# Side-chain changes in a minibinder designed against MraZ

Target, the bacterial transcriptional regulator MraZ: MNQYAFIGQYRHAMDDKGRILIPKPFRSDGDGNQISSYVLTMGYEPCLCLFPKRKWLQIVSDITRTPPTDDFGRLFLRKVLSRAVYQNPDKIGRIIVPQELRSYAELDSDVFINGVIDKIEIWDITVWEQYMKSVRDNKEELDRKFMELGF

Starting design, a 68-residue minibinder: SVEEEVEDLLEDAVETLSELFRRFQAGQKSKDEEERREAAERFIEYARQYLPDFLEALEEILEEAAAQ

In silico complex, binder last:
């Protein structure tokens, strides 16, 4: 069994303080243990990534063993790491998205929170709809990938 | 203290639900019936997401107090 098995999409509000409720299914690992600490980072796509802290530490460990040597790889890593923040949910289960990350992902008032197996993505609803429209415009490639994965 | 924790949690509920209600009110001013309907549905959906977690947090505070 995977350590994490986040799936599904949840529509949540972000309040004027940048607080977002973590969907209940995303608060436990694959063994049912509560996840008490996360790391919020920039996504490669115009979204945010929310990692359980244990998953984040695995990512950092891998980078430490094989750090990028090219100029662009190092610059990108510095940008991402300088904006990564640890998040411990409050008693309700909310995290706080700092203003810089809200600006990066263009978060406004309503978000989609998506499970992507071992990470969670946070998208502005409008940005998500635009992104998915562009994906559907590449139908042949999408169909091929579905067949490769056994759908 | 238990009392302070409960008071903080109650204040959070008032703040959260009031903000959701203000969004509902803004949407109800739309001349488009579909937008008015969506505003009501959104309010209920977001309240349904918040309230169970509020109650769970309250139960934890009260259970911890009883164990002391």
């Amino acid at each position: 069994m995977n350590q994490y098995a986040f799936i599904g999409q949840y529509r949540h509000a972000m309040d004027d303080k940048g607080r977002i409720l973590i969907p209940k299914p995303f608060r436990s690992d694959g063994d049912g243990n509560q996840i008490s600490s996360y790391v919020l980072t920039m996504g490669y796509e115009p979204c945010l990534c929310l990692f359980p802290k244990r998953k984040w530490l695995q990512i950092v460990s891998d980078i430490t063993r094989t750090p990028p040597t090219d100029d662009f790889g190092r610059l990108f890593l510095r940008k991402v790491l300088s904006r990564a923040v640890y998040q411990n949910p409050d008693k309700i289960g909310r995290i706080i998205v700092p203003q810089e990350l809200r600006s990066y992902a263009e978060l406004d008032s309503d978000v989609f929170i998506n499970g992507v197996i071992d990470k969670i993505e946070i998208w502005d609803i409008t940005v998500w709809e635009q992104y998915m429209k562009s994906v559907r415009d590449n139908k042949e490639e999408l169909d091929r990938k579905f067949m490769e994965l056994g759908f | 203290s238990v009392e302070e924790e409960v008071e903080d949690l109650l204040e959070d509920a008032v703040e959260t639900l009031s903000e959701l209600f203000r969004r509902f009110q803004a949407g109800q001013k739309s001349k488009d019936e579909e937008e008015r309907r969506e505003a009501a549905e959104r309010f209920i959906e977001y309240a349904r997401q918040y309230l169970p977690d509020f109650l769970e947090a309250l139960e934890e505070i009260l259970e911890e107090a009883a164990a002391q």

The site on MraZ comprised strand residues (R11 to D15, R19, L21, R94, D110), loop residues (D16, K17, K91, I92, S109) and the helical K24 and R27. It was largely charged, with nonpolar surface at L21 and I92, and the binder met it with two helices. All structures and changes in binding reported here were predicted, and none was measured. Each step altered the best design so far, called the template, and was compared with it.

## Charged contacts along both helices

The predicted effect of step 1, E7Q/E19Q/R42K, was stronger binding. In helix 1, E19 had lain close to the target's acidic D15 and D16. Q19 kept the hydrogen bond to the D16 backbone without that charge, and the binder's R23 gained a salt bridge to D16. In helix 2, R42 had faced the target's R11, whereas K42 paired with target D110, and the binder's E38 and E45 now bridged to R11. Position 7 made no stable contact. Reduced repulsion plausibly helped, although no change was isolated. This variant became the template.

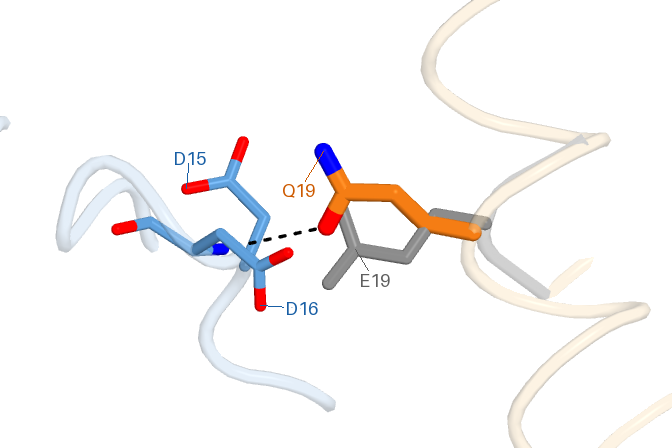
E19Q beside target D15 and D16, with the old side chain gray, the new one orange and target residues blue. These views use one predicted model apiece and draw its polar contacts as dashes; the text counts only contacts that most of the models share.

In step 2, the E5R/E45D variant underperformed the template in predicted binding. E5, in helix 1, had formed a salt bridge with target K91, and arginine put a positive charge there instead. The shorter D45 still paired with target R11 but no longer packed against it. Either loss could have contributed, and the template was retained.

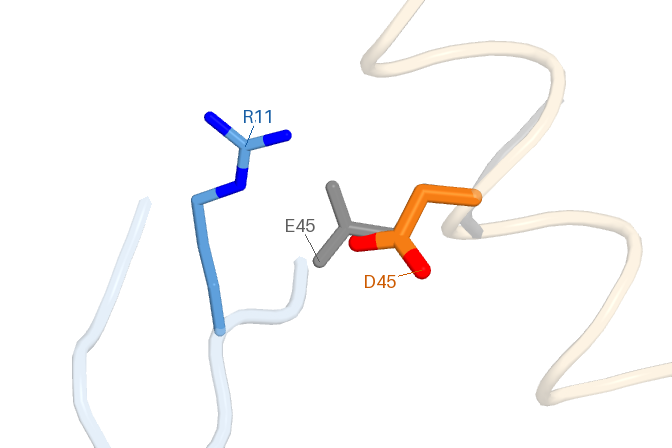
E45D beside target R11.

The binder carrying D12Y/E38Y, in step 3, was predicted to bind far more weakly and was set aside. D12 had bridged to target R19 and R94, and E38 to target R11. Tyrosine is bulky and uncharged, so it could reproduce neither pairing. The variant could not be placed reliably on the target, leaving its new contacts unknown.

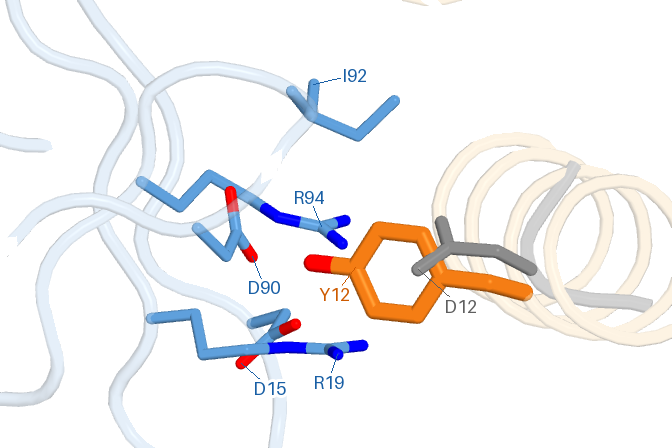
D12Y laid onto the template's pose, near target D15, R19, D90, I92 and R94.

When E45L/D53A was introduced in step 4, predicted binding improved. L45 gave up the salt bridge to target R11 but still packed against it, and the binder's Y46 regained a hydrogen bond to R11. D53 had paired with target R27 while resting on I92, whereas A53 packed against both L21 and I92. A small nonpolar group may suit that patch better than a carboxylate, which is costly to strip of water. Both changes were carried forward.

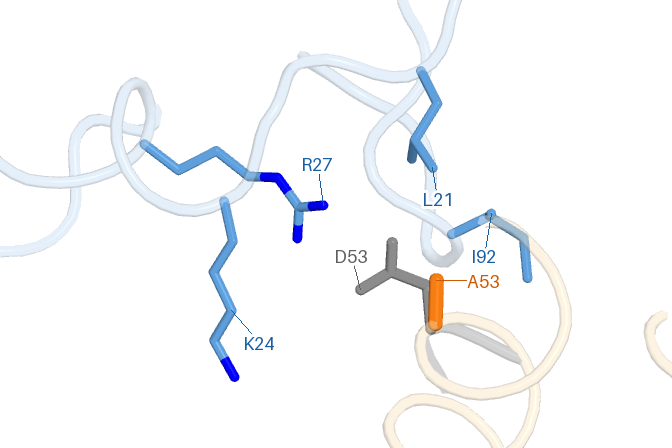
D53A among target L21, K24, R27 and I92.

With E5V/D12S, in step 5, the complex was predicted to form much less readily. V5 packed against target K91 without pairing with its charge. S12 offered a hydrogen bond to target R94 in place of the salt bridges to R19 and R94. Since both a large and a small neutral residue at position 12 had accompanied large losses, its charge probably mattered. Neither change was kept.

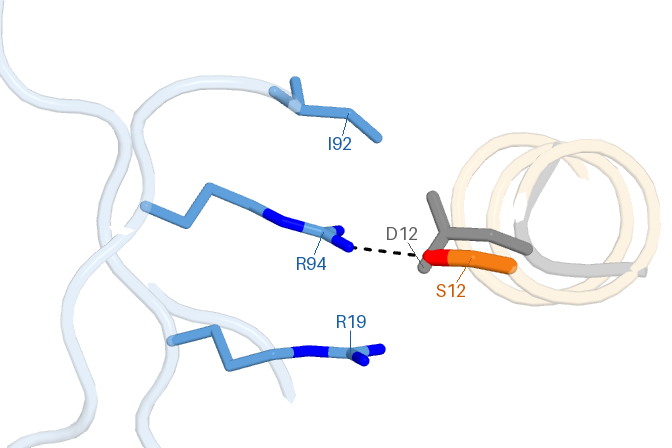
D12S near target R19, I92 and R94.

## The middle of helix 2

The computed effect of step 6, R48G/P52E, was that binding strengthened. Neither position held a stable contact with the target before or after, so direct contacts did not explain the gain. Elsewhere, the binder's Y46 gained packing against target D110, Q49 a hydrogen bond to H12, and E56 a salt bridge to R27. Removing a proline may have let the helix settle better, although glycine also tends to destabilize helices. This variant became the template.

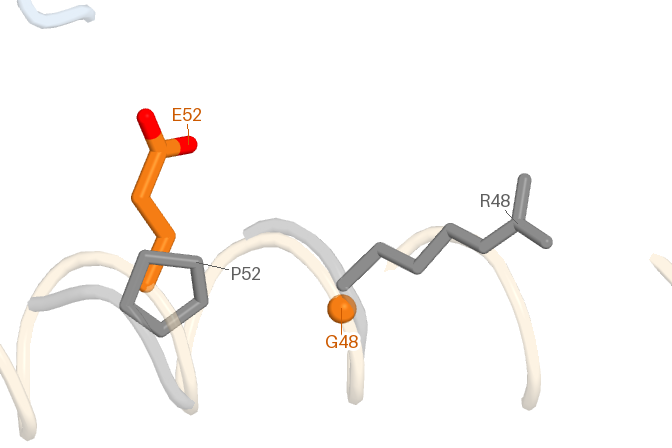
P52E and R48G, with no target residue close enough to be drawn.

In step 7, the Y46G/A57I variant fell far below the template in predicted binding. Y46 had lain across target R11, H12, A13 and D110, hydrogen bonding to R11 and D110, and glycine kept none of this. I57 packed against target K91, which alanine had only grazed, but the binder's E5 lost its bridge to K91 and L9 its packing on I92. Loss of the ring was the likelier cause, and the template stood.

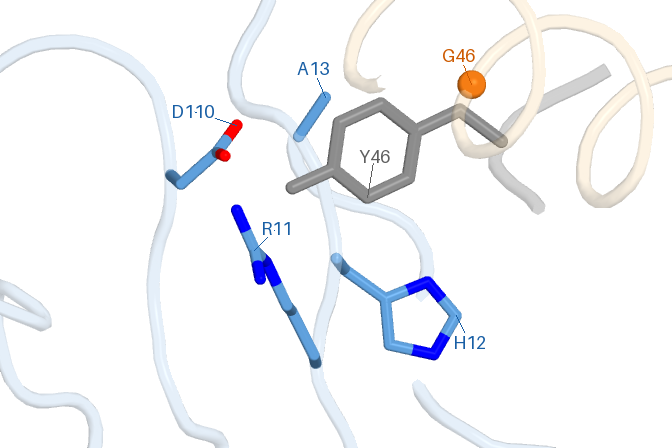
Y46G opposite target R11, H12, A13 and D110.

The binder carrying Y46H/Y50L/A53W, in step 8, was also expected to bind far more weakly and was dropped. These changes shortened the side chain at 46, removed the ring that had rested on target I92, and put a very large residue where alanine had met target L21 and I92. Crowding was possible, but no dependable binding geometry emerged to show it.

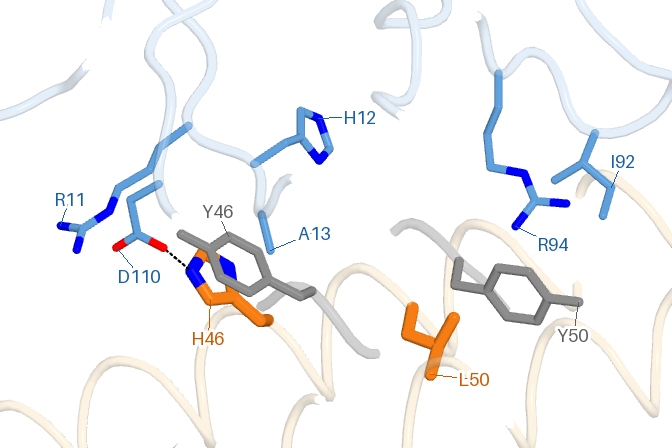
Y46H and Y50L near target R11, H12, A13, I92, R94 and D110.

When Y46D/A53Q was introduced in step 9, predicted binding weakened sharply. D46 lost the tyrosine's contacts and placed a negative charge beside target D110. The binder's E38, K42 and L45 also lost their bridge or packing to target R11, suggesting that the ring helped organize this region. Q53 hydrogen bonded to target R27 and still touched L21, but no longer I92. The template was unchanged.

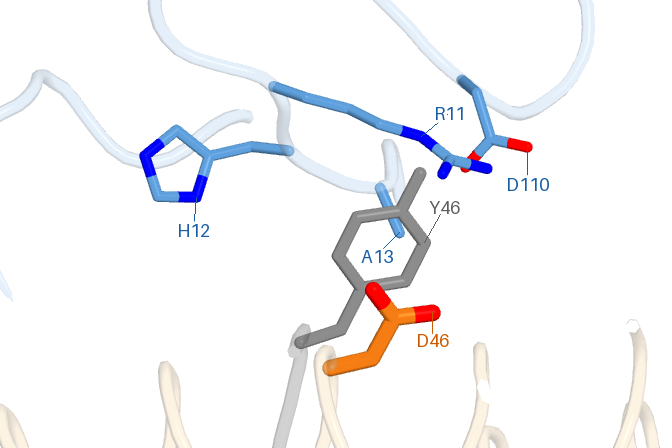
Y46D opposite target R11, H12, A13 and D110.

## Contacts around target I92, D16 and R11

With L9R/E38D, in step 10, the complex was predicted to form less readily. L9, in helix 1, had packed against target I92. Arginine lost that contact and lay near the like-charged target R94, while the binder's E5 lost its bridge to K91. D38 preserved the salt bridge to target R11, which made position 9 the more probable source of the loss. The variant was discarded.

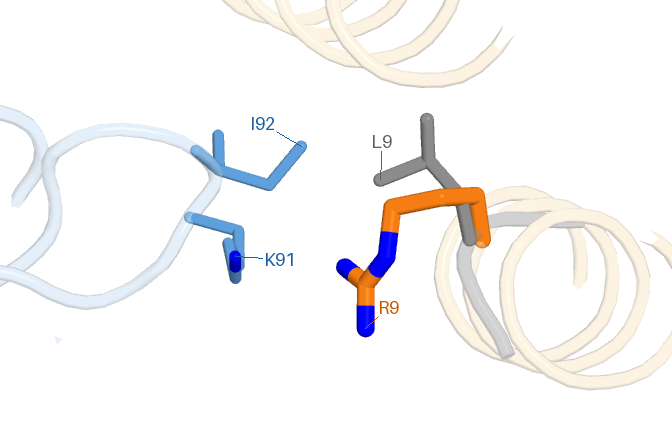
L9R beside target K91 and I92.

The predicted effect of step 11, Q19K/Q49S, was weaker binding, and the template was kept. K19 bridged to target D16, but it lost the backbone hydrogen bond and approached the target's R19, while the binder's R23 lost its own bridge to D16. Q49 had packed against target H12 and hydrogen bonded to it and to the R11 backbone. Serine appeared too short for this, only brushing H12 and L21.

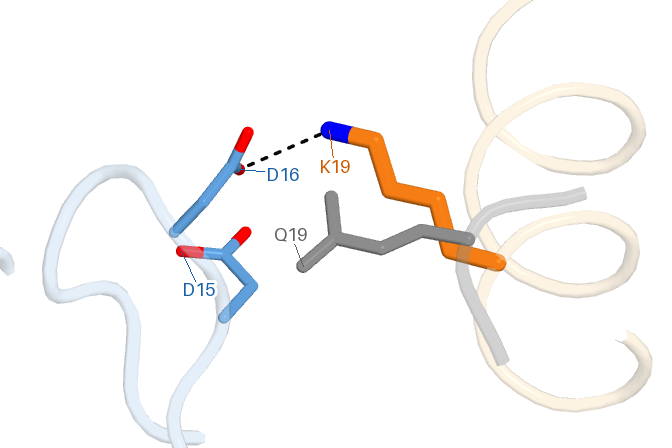
Q19K beside target D15 and D16.

In step 12, the E38R/K42R variant roughly matched the template in predicted binding and was not adopted. R38 made no lasting contact, so the salt bridge to target R11 disappeared. R42 packed against R11 as lysine had, but did not pair with target D110. Both bridges therefore seemed dispensable in this setting.

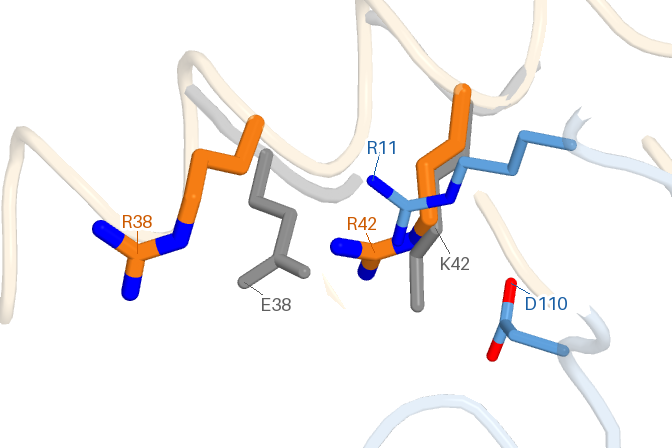
K42R and E38R near target R11 and D110.

The binder carrying Q7E/K42R/L45E, in step 13, was predicted to bind more weakly than the template, which was retained. All three changes restored starting residues. E7 made no stable contact, R42 kept the pairing with target D110, and E45 added a bridge to target R11. However, the binder's Y46 lost its hydrogen bond to R11, and R23 its bridge to target D16. Together with step 4, this hinted that glutamate at 45 competed with Y46 for R11.

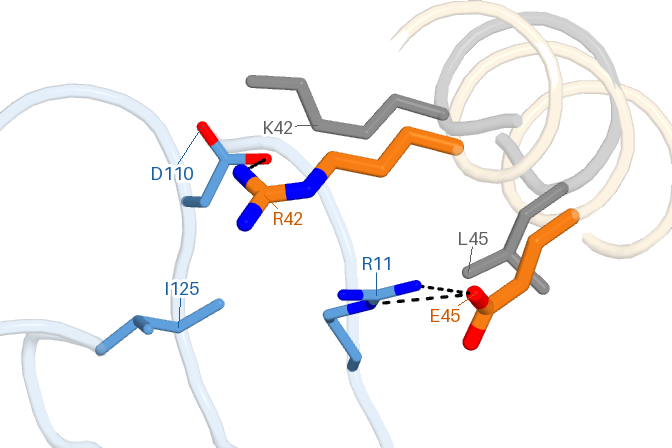
K42R and L45E near target R11, D110 and I125.

## Binder position 46 and the contacts near target R94

When Y46R/Q49D was introduced in step 14, predicted binding dropped steeply. R46 bridged to target D110 and touched A13, but no longer covered R11 or H12. D49 still packed against target H12 without the glutamine's hydrogen bonds. The binder's E38, K42 and L45 again lost contacts with R11. The new charge pair apparently could not offset these losses, and the template stood.

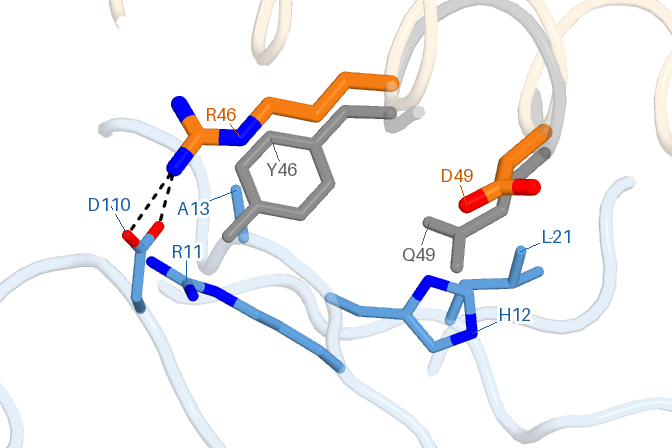
Y46R and Q49D near target R11, H12, A13, L21 and D110.

With T16E/Y46M, in step 15, the complex was predicted to form far less readily. In helix 1, E16 turned a hydrogen bond with target R94 into a salt bridge, but brought its charge close to target D15. M46 preserved packing against target R11, H12 and A13, yet had no hydroxyl to bond with R11 and D110. Repulsion, lost hydrogen bonds or both may have been responsible. Neither change was kept.

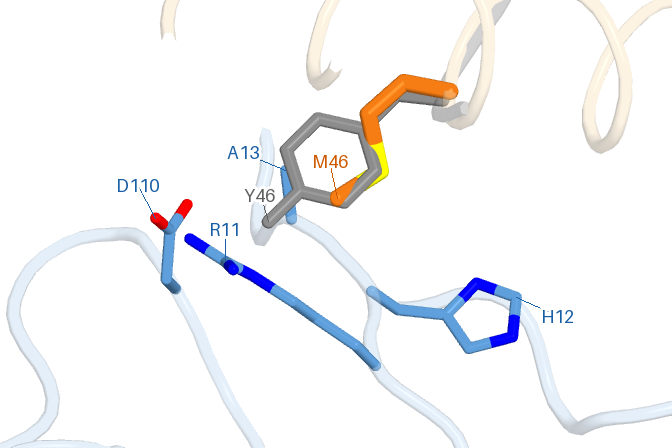
Y46M opposite target R11, H12, A13 and D110.

The computed effect of step 16, Q19I/Y50R, was much weaker binding, leaving the template in place. I19 scarcely reached target D16 and had no polar group to bond with its backbone. R50 still packed against target I92, as tyrosine had, but carried a positive charge toward R94. The binder's E56 also lost its bridge to target R27.

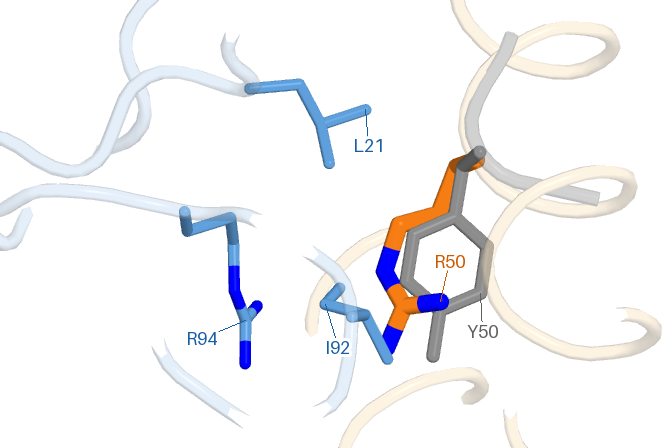
Y50R near target L21, I92 and R94.

## The interface as a whole

The best design was the template from step 6, carrying E7Q/E19Q/R42K/E45L/R48G/P52E/D53A. Its interface was modelled with confidence, and it was predicted to bind far better than the starting design.

Final sequence: SVEEEVQDLLEDAVETLSQLFRRFQAGQKSKDEEERREAAEKFILYAGQYLEAFLEALEEILEEAAAQ

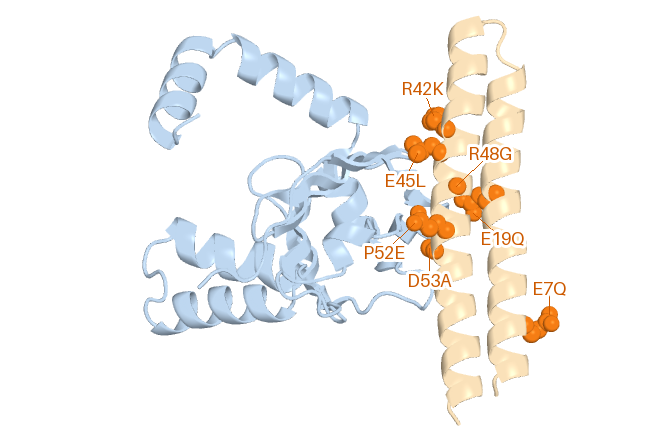
The final complex, with the target pale blue, the binder pale orange and side chains that differ from the start as orange spheres.

Because changes always came in groups, the preferences at individual positions remained inferences. The predictions most consistently favored tyrosine at binder position 46, combining a ring across target R11, H12 and A13 with hydrogen bonds to R11 and D110. Every variant that replaced it suffered a large predicted loss. Beside it, they favored a nonpolar L45 and a Q49 long enough to hydrogen bond to the target strand.

In helix 1, the predictions favored acids facing the target's basic residues, notably D12 against R19 and R94 and E5 against K91. The binder's E15, paired with target K17 and R19, was never varied. Near target D15 and D16, neutral polar residues were preferred at binder positions 16 and 19. Around target I92, the favored side chains were the uncharged L9 and Y50 and the small A53. Positions 38 and 42 appeared more tolerant.

The predictions argued against positive charge near target K91 or R94, negative charge near target D15 or D110, and trading a well-packed or hydrogen-bonded residue for an extra salt bridge.